# Antibody Fv variants against an Orbiliaceae C3H1-type domain-containing protein

The target was a C3H1-type domain-containing protein from Orbiliaceae.

Target sequence: MMEELPRCRYIWKRYRCGGVFQSHQVHHCSQHPISDPCPNALVDHYQDAGKDCRTCVAIGKANRKIIQMQKDIETLKMAQPPDTPGINRLSAAIAQGVSEISVWRMQGHVDR

Starting Fv, with VH and VL each numbered sequentially: VH: EVQLVQSGAEVKKPGESLKISCKGSGYTITDHEHHWVRQAPGQRLEWMGSIFLKYSLPAYNQKFKDRFVFSLDTSVSTAYLQISSLKAEDTAVYYCARLGLLSLDYWGQGTTVTVSS VL: DIQMTQSPSSVSASVGDRVTITCSASQGIDHFLNWYQQKPGKAPKLLIYHADLLQSGVPSRFSGSGSGTDFTLTISSLQPEDFATYYCQYDKRFPLTFGGGTKLEIK

Backbone model:
């Protein structure tokens, strides 16, 4: 008697930060139509996603922007006279970026 | 000039509670994350967590999510770490630090806590 | 969680020496690594952020390099005031994690 697998099996993927997501089905069980979610699906195995989660990508982009704005501020300080309005505008943008990174770091690795 | 000044050393018995203060000056305290880091004798620095009052969102290292409470009082520009049900293993120096632009750029002088029976 | 491994755990050196301290991450962390100096009884002091950016007021004999998993702090010509413990620290996501430290001692 052949043993049927009673539950769907899925590949799960792991972001570099350790967060995981359900990727794709590798076995569809005879218990449910393909269109229905399987309530007790099994993890077949994990694969590397080869990428960062959305939150980690956002942190990286914001961090790079902050570094560039800091460099731009140093350039504006060297102007004759110093471009004080430009410095103030970039300083405010940096503060906003730092705040966004803080929120994202506190959310963990899940893209919700 | 940016400064963080912490409350003085504490000697406590197991089961007691304490509250460490960290008074910030020279900056707007609500514009920065404030982090707590501890260092047991002879051990590495250990991140306990952070608070960013702008979003009222404390984040705790999983190891410290019980018995440890972060708070911040904007009226006196002071961050607090409250530790309840003290254990001998809580013996350490406790630091507060602020997040500057990208890193912890200013630190308090540390508060030595000794818990012994 | 990201684990940070520092080596060596201690090093003896003389004034004027070039000293290199390394830090390895358990997985790729891009440039999200900071270096701190700590003297006995004192708070840590930020030296380097974002792997290789020098903090304001830190002497230029300090430099950082690396990306991904392997990072280096270099002191080009050791001064008497540089004898301390050095920590690397990961900071992209919570939890933040510190390396075990490298104690730099006078020979």
């Amino acid at each position: 008697m052949m043993e049927e697998l009673p539950r769907c099996r899925y590949i799960w993927k792991r972001y570099r930060c350790g967060g995981v997501f359900q990727s794709h089905q590798v076995h569809h069980c005879s218990q449910h139509p393909i269109s229905d979610p399987c309530p007790n699906a099994l993890v077949d195995h994990y694969q590397d996603a080869g990428k960062d989660c959305r939150t980690c990508v956002a942190i990286g982009k914001a961090n790079r922007k902050i570094i560039q704005m800091q460099k731009d501020i140093e350039t504006l300080k060297m102007a004759q006279p110093p471009d004080t309005p430009g410095i103030n505008r970039l300083s405010a943008a940096i503060a906003q970026g730092v705040s966004e990174i803080s929120v994202w770091r506190m959310q963990g690795h899940v893209d919700r | 000039e940016v400064q963080l000044v912490q409350s003085g050393a504490e000697v406590k018995k197991p089961g007691e509670s304490l509250k460490i203060s960290c008074k910030g000056s020279g900056y707007t305290i609500t514009d920065h994350e404030h982090h707590w880091v501890r260092q047991a004798p002879g051990q590495r620095l250990e991140w306990m967590g952070s608070i960013f009052l702008k979003y009222s969102l404390p984040a705790y290292n999983q190891k410290f999510k019980d018995r440890f409470v972060f708070s911040l009082d904007t009226s006196v520009s002071t961050a607090y770490l409250q530790i309840s049900s003290l254990k001998a293993e809580d013996t350490a120096v406790y630091y507060c630090a602020r997040l500057g632009l990208l890193s912890l750029d200013y630190w308090g002088q540390g508060t030595t806590v000794t818990v012994s029976s | 969680d990201i684990q940070m491994t520092q080596s060596p755990s201690s090093v003896s050196a003389s004034v004027g020496d070039r000293v290199t301290i390394t830090c390895s991450a358990s997985q790729g962390i891009d440039h999200f690594l900071n270096w701190y100096q700590q003297k006995p009884g004192k708070a840590p002091k930020l030296l380097i952020y974002h792997a290789d950016l020098l903090q304001s007021g830190v002497p230029s004999r300090f430099s950082g390099s690396g990306s991904g998993t392997d990072f280096t702090l270099t002191i080009s010509s050791l001064q008497p005031e540089d004898f301390a413990t050095y920590y690397c620290q990961y900071d992209k996501r919570f939890p933040l994690t510190f390396g075990g430290g490298t104690k730099l001692e006078i020979k």

Nothing was measured in a lab: the structures were computed, and each effect was judged from the predicted interface.

## VL loops along target Cys56 and Arg105

Variant 1, VL Phe32Met with VL Arg93His, was predicted to weaken binding relative to the starting design. In CDR-L1, Phe32 had rested on target Ile59, Gly60 and Asn63, and methionine lost Gly60. In CDR-L3, His93 kept target Cys56 and added Gly108 and His109, while VL Asp91 gained a salt bridge to target Arg105. A flat ring may fit better over the helix at a glycine, although either swap could have caused the loss.

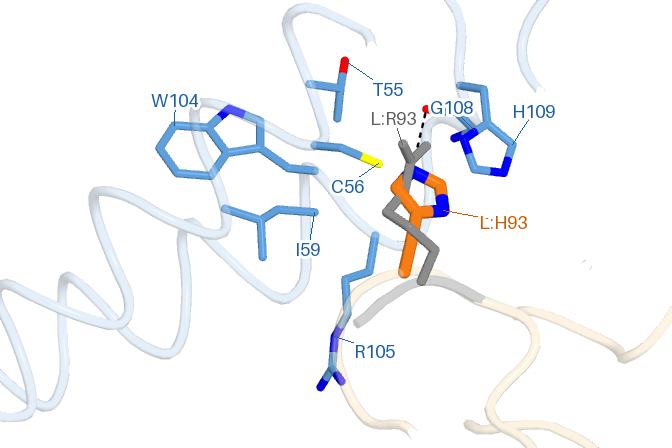
VL Arg93His, with the old side chain gray, the new one orange, and target residues including Cys56, Gly108 and His109 blue. These views use one predicted model apiece and draw its polar contacts as dashes; the text counts only contacts that most of the models share.

Variant 2 combined VL Asp91Glu and VL Phe94Thr, and predicted binding weakened sharply. In these CDR-L3 positions, the Asp91 backbone had hydrogen-bonded to target Arg105, and Phe94 had lain against target Arg105 and Met106. The variant could not be placed reliably, so its contacts were unknown. A small threonine would probably cover less of those long side chains than the ring had.

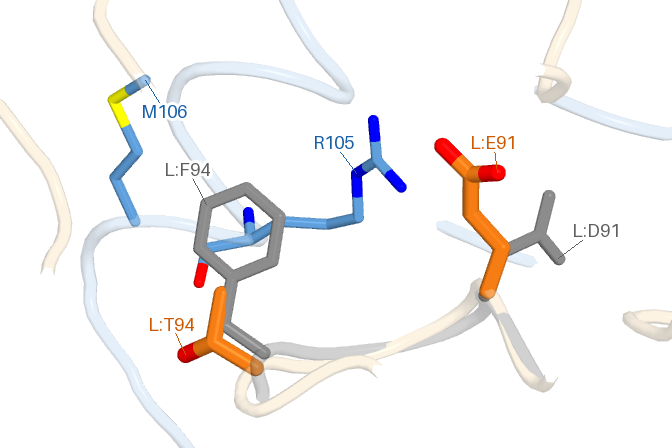
VL Phe94Thr and Asp91Glu, overlaid on the earlier pose beside target Arg105 and Met106.

Variant 3, VL Arg93Gln plus VL Leu96Gly, was also predicted to weaken binding greatly. Arg93 had leaned on target Cys56, whereas Leu96 had only grazed target Arg105. No dependable pose emerged. Glycine removes a side chain and frees the backbone, so it may have loosened CDR-L3.

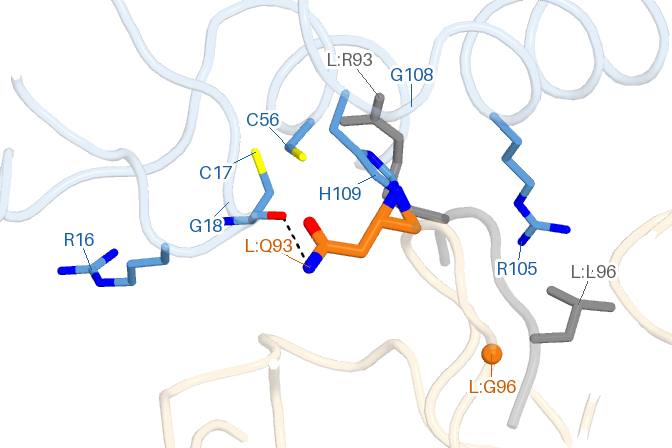
VL Arg93Gln and Leu96Gly with target residues including Arg16, Cys56 and Arg105.

## VH loops and VL position 92

Variant 4 carried VH Glu33Ser and VL Lys92Trp, which together were predicted to weaken binding severely. Glu33, in CDR-H1, had made a hydrogen bond to target Ser102 and a salt bridge to target Arg105. Lys92, in CDR-L3, had paired with target Asp52 and touched Cys56 and Ile59. Both charges were removed, but the pose was too uncertain to show which change mattered.

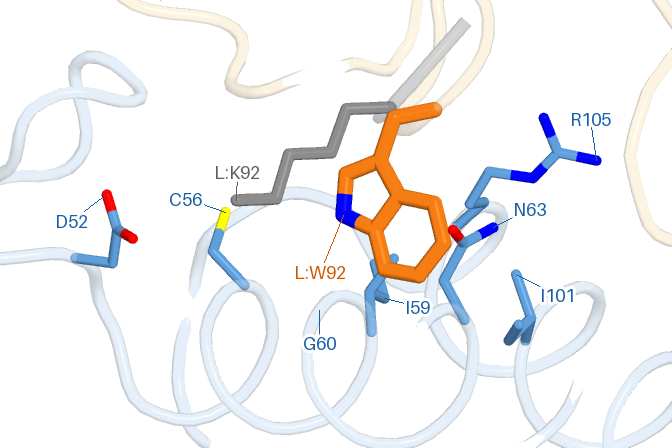
VL Lys92Trp, overlaid on the earlier pose near target Asp52, Cys56 and Ile59.

In variant 5, VH Tyr55Phe and VH Leu102Phe were predicted to weaken binding. Tyr55 of CDR-H2 had contacted target Ser99 and Val103, and Leu102 of CDR-H3 had sat against target Asn63, Ile66 and Ile67. Without a trustworthy new pose, the missing hydroxyl and the bulkier CDR-H3 side chain both remained possible causes.

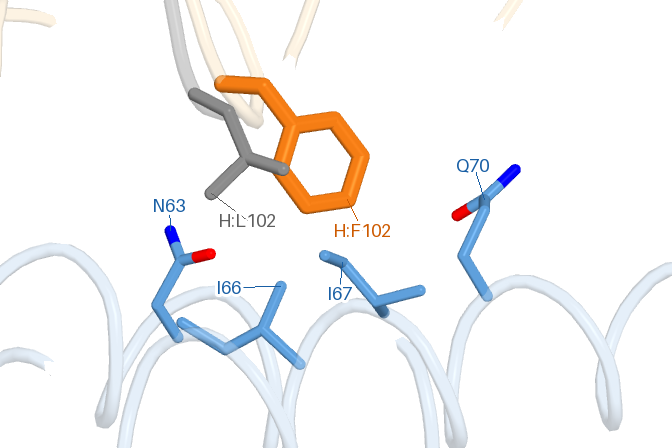
VH Leu102Phe with target Asn63, Ile66, Ile67 and Gln70.

Variant 6 paired VH Leu101Gln with VL Lys92Trp and was predicted to strengthen binding greatly. In CDR-H3, Leu101 had simply touched target Gln70, whereas glutamine hydrogen-bonded to it and reached target Ile94. Trp92 gave up the lysine's salt bridge but spread over target Arg16, Asp52, Cys56 and Ile59, and hydrogen-bonded to the Cys56 backbone. VL Tyr49 and Gly28 gained hydrogen bonds to target Gln70 and Arg16, respectively, and VL Asp30 no longer lay near the like-charged target Asp52.

An amide facing an amide and a broad ring covering a mixed surface plausibly both helped. However, the same tryptophan had been in variant 4, so it did not guarantee a gain. This variant became the current lead, and both swaps were carried forward.

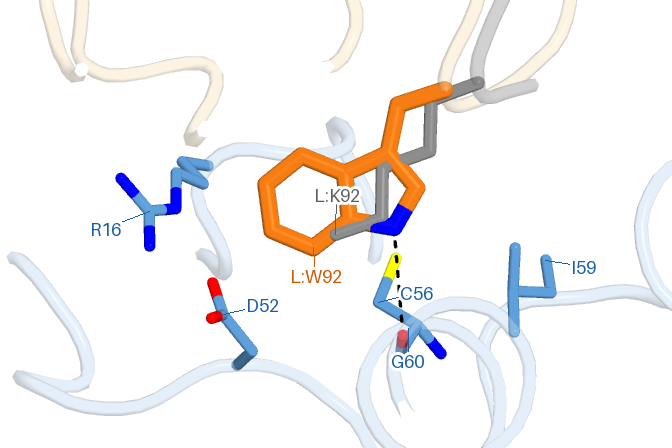
VL Lys92Trp with target Arg16, Asp52, Cys56, Ile59 and Gly60.

Variant 7 added VH Phe52Tyr and VH Pro58Thr in CDR-H2, and predicted binding strengthened. Tyr52 kept the ring's contact with target Ser102 and added a hydrogen bond to target Ser99, to which VH Tyr55 now bonded too. Position 58 only skimmed target Met106 before and after, but its neighbour VH Leu57 gained target Val103. The new hydroxyl, a loop relaxed by losing proline, or both could have been responsible. With both swaps kept, this became the current lead.

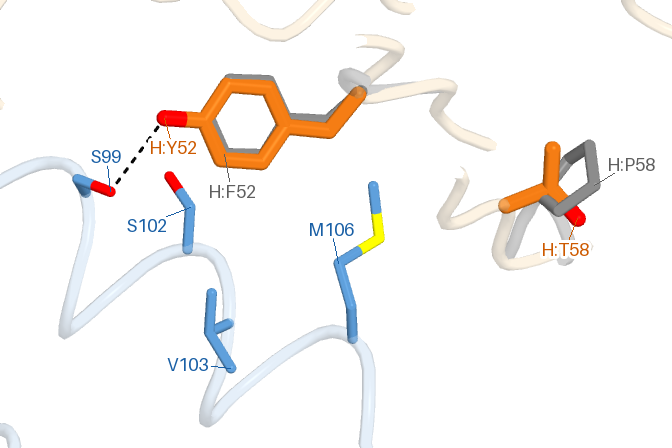
VH Phe52Tyr and Pro58Thr with target Ser99, Ser102, Val103 and Met106.

## CDR-H3 and the VL framework near target Gln70

For variant 8, VH Leu99Asp with VL Tyr49Ser, the prediction was much weaker binding than for the current lead. Leu99 of CDR-H3 had lightly brushed target Val98, Ser102 and Arg105, and framework Tyr49 had hydrogen-bonded to target Gln70. Neither replacement held a stable contact, and the Fv adopted a different pose. A charge in place of leucine may have disturbed the support for CDR-H3.

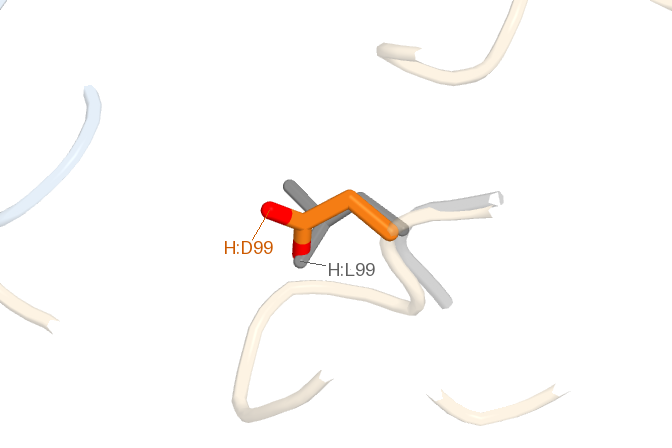
VH Leu99Asp, with the old binder overlaid on the new pose and no target residue near enough to draw.

Variant 9 joined VH Leu102Phe to VL Tyr49Asn and was predicted to weaken binding. Phe102 retained the leucine's contacts with target Asn63, Ile66 and Ile67 and added Gln70. Asn49, probably too short, lost the tyrosine's hydrogen bond to target Gln70. The larger ring at VH 102 either failed to compensate or was itself a poorer fit.

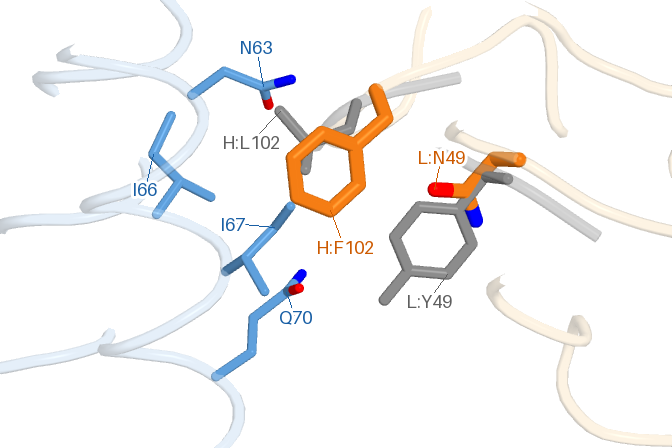
VH Leu102Phe and VL Tyr49Asn with target Asn63, Ile66, Ile67 and Gln70.

## CDR-H2 and the VL loops

Variant 10, VH Tyr55Val with VL Gln27Gly, left predicted binding about the same, and the current lead was kept. Val55 still touched target Val103 but lost the hydrogen bond to target Ser99. In CDR-L1, Gly27 gave up the glutamine's contacts with target Arg16. These interactions appeared dispensable, though a new contact between VH Ala59 and target Met106 may have offset their loss.

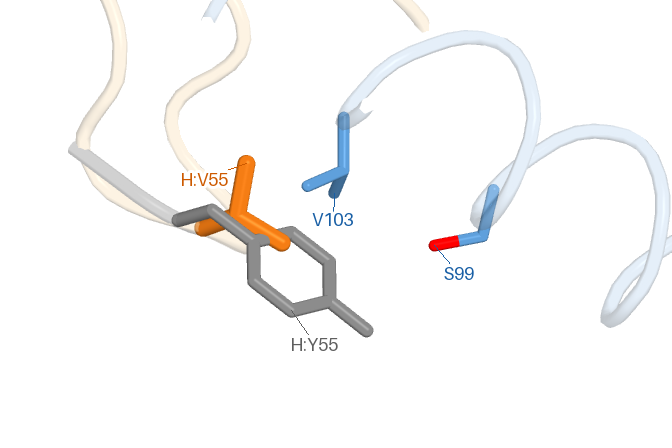
VH Tyr55Val with target Ser99 and Val103.

The swaps in variant 11, VH Ile51Thr and VL Asp91Ser, were predicted to weaken binding substantially. Thr51 lost the isoleucine's marginal contact with target Met106, while Ser91 preserved the backbone hydrogen bond to target Arg105. The larger change was indirect: VH Leu102 came away from target Asn63, Ile66 and Ile67. One or both original residues may have helped to position the loops.

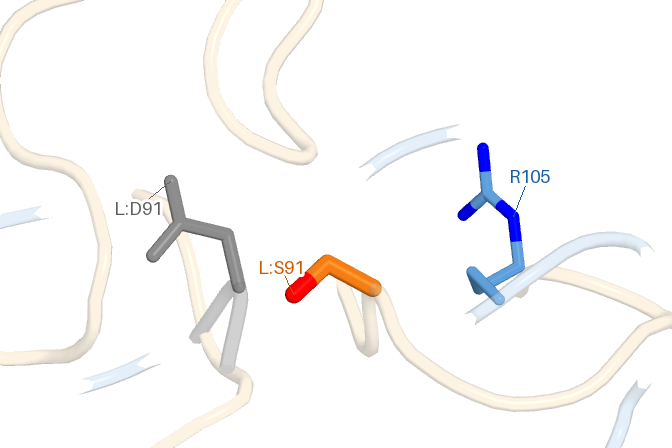
VL Asp91Ser with target Arg105.

Variant 12 combined the reversal VH Tyr52Phe with VL Gly28Thr, and predicted binding hardly moved. Phe52 lost the hydrogen bond to target Ser99 but touched Ser102 and Met106. Thr28 rested against target Arg16 in place of the glycine's backbone hydrogen bond. This cast doubt on the Tyr52 hydroxyl as the sole source of the gain in variant 7. Neither swap was adopted.

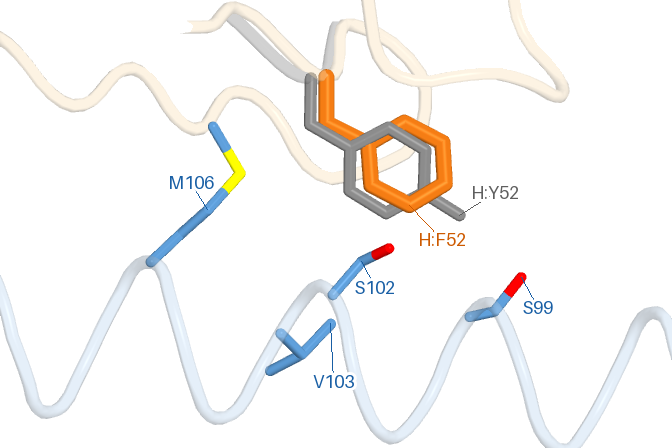
VH Tyr52Phe with target Ser99, Ser102, Val103 and Met106.

With VH Leu57Trp and VH Leu99Asp, variant 13 was predicted to bind far more weakly. Leu57 had covered target Val103 and Met106, and Leu99 had made only glancing contacts. No reliable pose was obtained. Tryptophan may have been too large, but the aspartate shared with variant 8 was at least as plausible a cause.

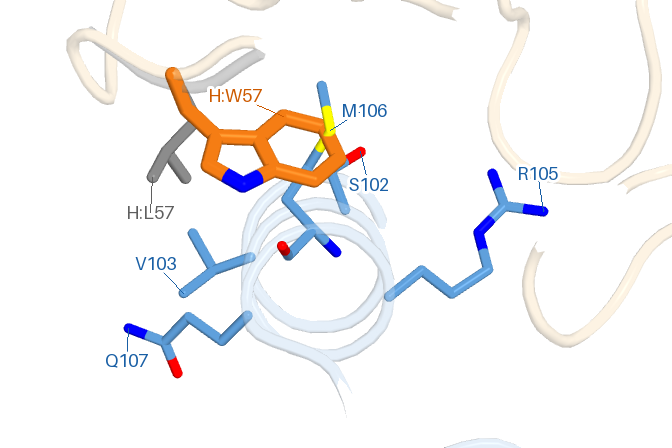
VH Leu57Trp, overlaid on the earlier pose near target Val103, Met106 and Gln107.

Variant 14, VH Ile51Tyr and VH Thr58Ser, made no appreciable difference to predicted binding. Both positions stayed at the fringe of target Met106, and no contacts changed elsewhere. Their peripheral location probably explained the tolerance, even for a large ring. The current lead stood.

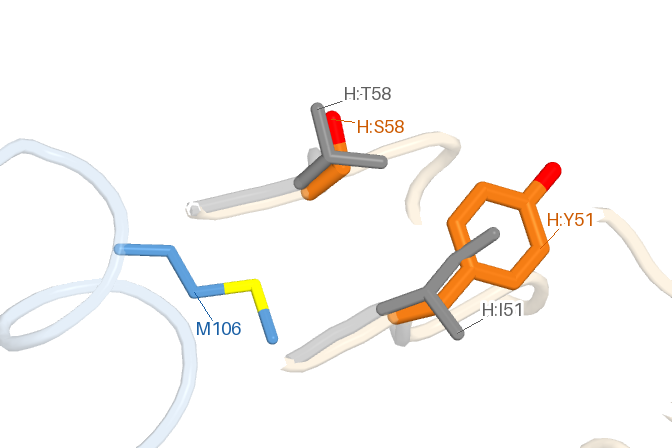
VH Ile51Tyr and Thr58Ser with target Met106.

## Binder positions around target Asn63 and Arg105

Variant 15 introduced VL Phe32Pro and VL Asp91Lys, a pair predicted to weaken binding greatly. Pro32 touched target Ile67 instead of the ring's partners Ile59, Gly60 and Asn63. Lys91 kept the backbone hydrogen bond to target Arg105, but VH Leu102 lost target Ile67 and VL Gln27 lost target Arg16. Proline may have reshaped CDR-L1, and a positive charge near the target arginine may have added a penalty.

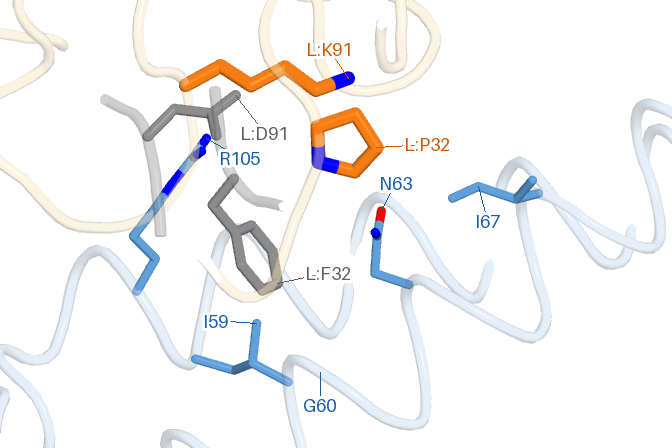
VL Phe32Pro and Asp91Lys with target Ile59, Gly60, Asn63, Ile67 and Arg105.

In variant 16, VH Glu33Leu and VL Gly28Val left predicted binding essentially unchanged and were not carried forward. Leu33 lost the hydrogen bond to target Ser102 and the salt bridge to target Arg105, yet still nestled against Ser102 and Met106. Val28 traded a backbone hydrogen bond for packing against target Arg16. Set beside the serine in variant 4, this suggested that filling space at VH 33 mattered more than charge, although the accompanying swaps differed.

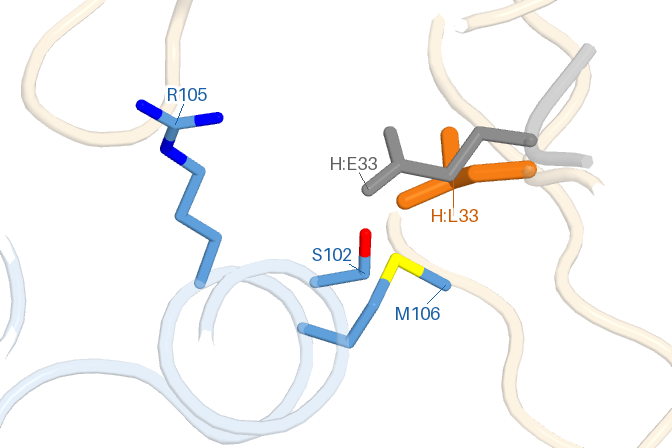
VH Glu33Leu with target Ser102, Arg105 and Met106.

Variant 17, VH Leu102Ala with VL Asp91Asn, was predicted to weaken binding. Where leucine had spanned target Asn63, Ile66 and Ile67, alanine scarcely reached Asn63. Asn91 retained the backbone hydrogen bond to target Arg105, while VL Gly28 and Trp92 lost their contacts with target Arg16. Lost hydrophobic packing was a likely contributor, though removing the aspartate's charge could also have mattered.

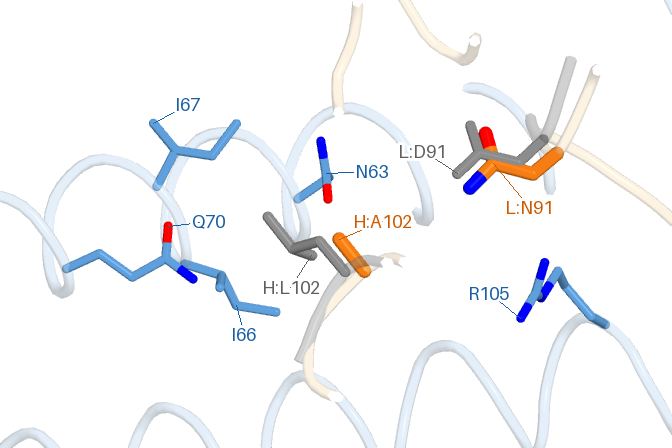
VH Leu102Ala and VL Asp91Asn with target Asn63, Ile66, Ile67, Gln70 and Arg105.

Variant 18 carried VH Leu99Ser and VL Asp91Pro, and predicted binding fell steeply. Of the leucine's faint contacts, Ser99 kept only target Ser102, and Pro91 still bonded to target Arg105 through its backbone. CDR-H3 contacts shifted: VH Gln101 left target Ile94 and gained Asn63 and Ile66, both of which VH Leu102 lost. The replaced side chains may have been holding that loop in register.

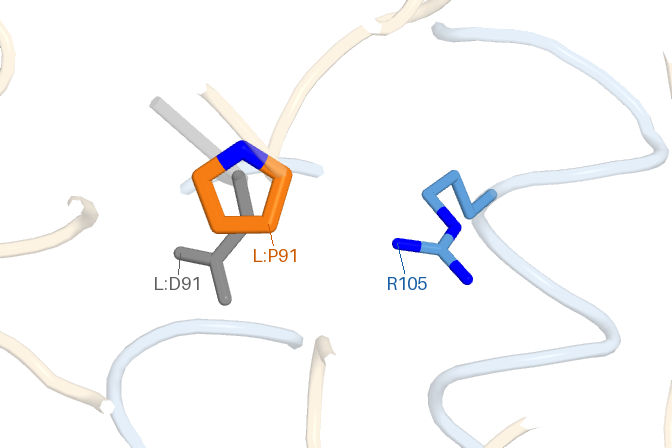
VL Asp91Pro with target Arg105.

## The whole interface

The best design was variant 7, carrying VH Phe52Tyr, Pro58Thr and Leu101Gln together with VL Lys92Trp. It was predicted to bind far more strongly than the starting Fv, and its interface was modelled with confidence.

Final sequence: VH: EVQLVQSGAEVKKPGESLKISCKGSGYTITDHEHHWVRQAPGQRLEWMGSIYLKYSLTAYNQKFKDRFVFSLDTSVSTAYLQISSLKAEDTAVYYCARLGQLSLDYWGQGTTVTVSS VL: DIQMTQSPSSVSASVGDRVTITCSASQGIDHFLNWYQQKPGKAPKLLIYHADLLQSGVPSRFSGSGSGTDFTLTISSLQPEDFATYYCQYDWRFPLTFGGGTKLEIK

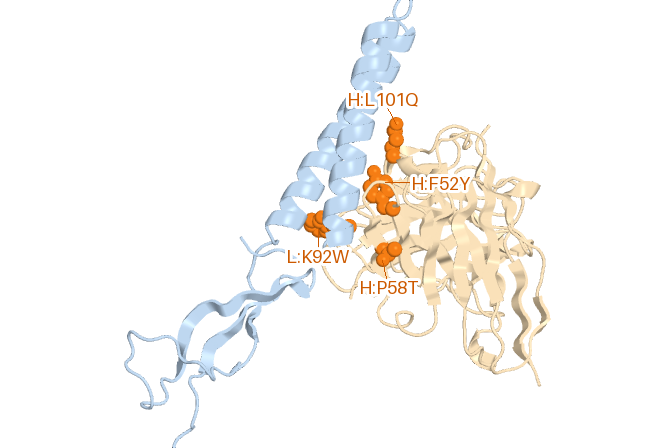
The whole final complex, with the target pale blue, the binder pale orange, and side chains that differ from the start as orange spheres.

The predictions favored a binder that covered two helical stretches of the target, although swaps always came in pairs and each positional preference was an inference. Along target Cys56 to Gln70, they favored aromatic rings at VL 92 and VL 32, with tryptophan over target Cys56 and Ile59 and phenylalanine over target Gly60. Further along, they favored leucine at VH 102 over alanine or phenylalanine, and hydrogen-bonding partners for target Gln70, supplied by VH Gln101 and VL Tyr49.

Along target Ser99 to Met106, the favored designs had an aromatic ring at VH 52, hydrophobic cover from VH Leu57 and VL Phe94, and a medium-sized side chain, glutamate or leucine, at VH 33. Packing there seemed more important than any one side-chain hydrogen bond or salt bridge. VH 55, VH 58, VL 27 and VL 28 allowed some variation.

The predictions argued most consistently against replacing VL Asp91 or putting a small polar or charged residue at VH 99. Every such variant had weaker predicted binding, even though the first position bonded to the target through its backbone and the second hardly reached it. Introducing proline at VL 32 or glycine at VL 96 also accompanied large losses. Overall, the predictions favored adding well-matched contacts while preserving the residues that appeared to hold the loops in place.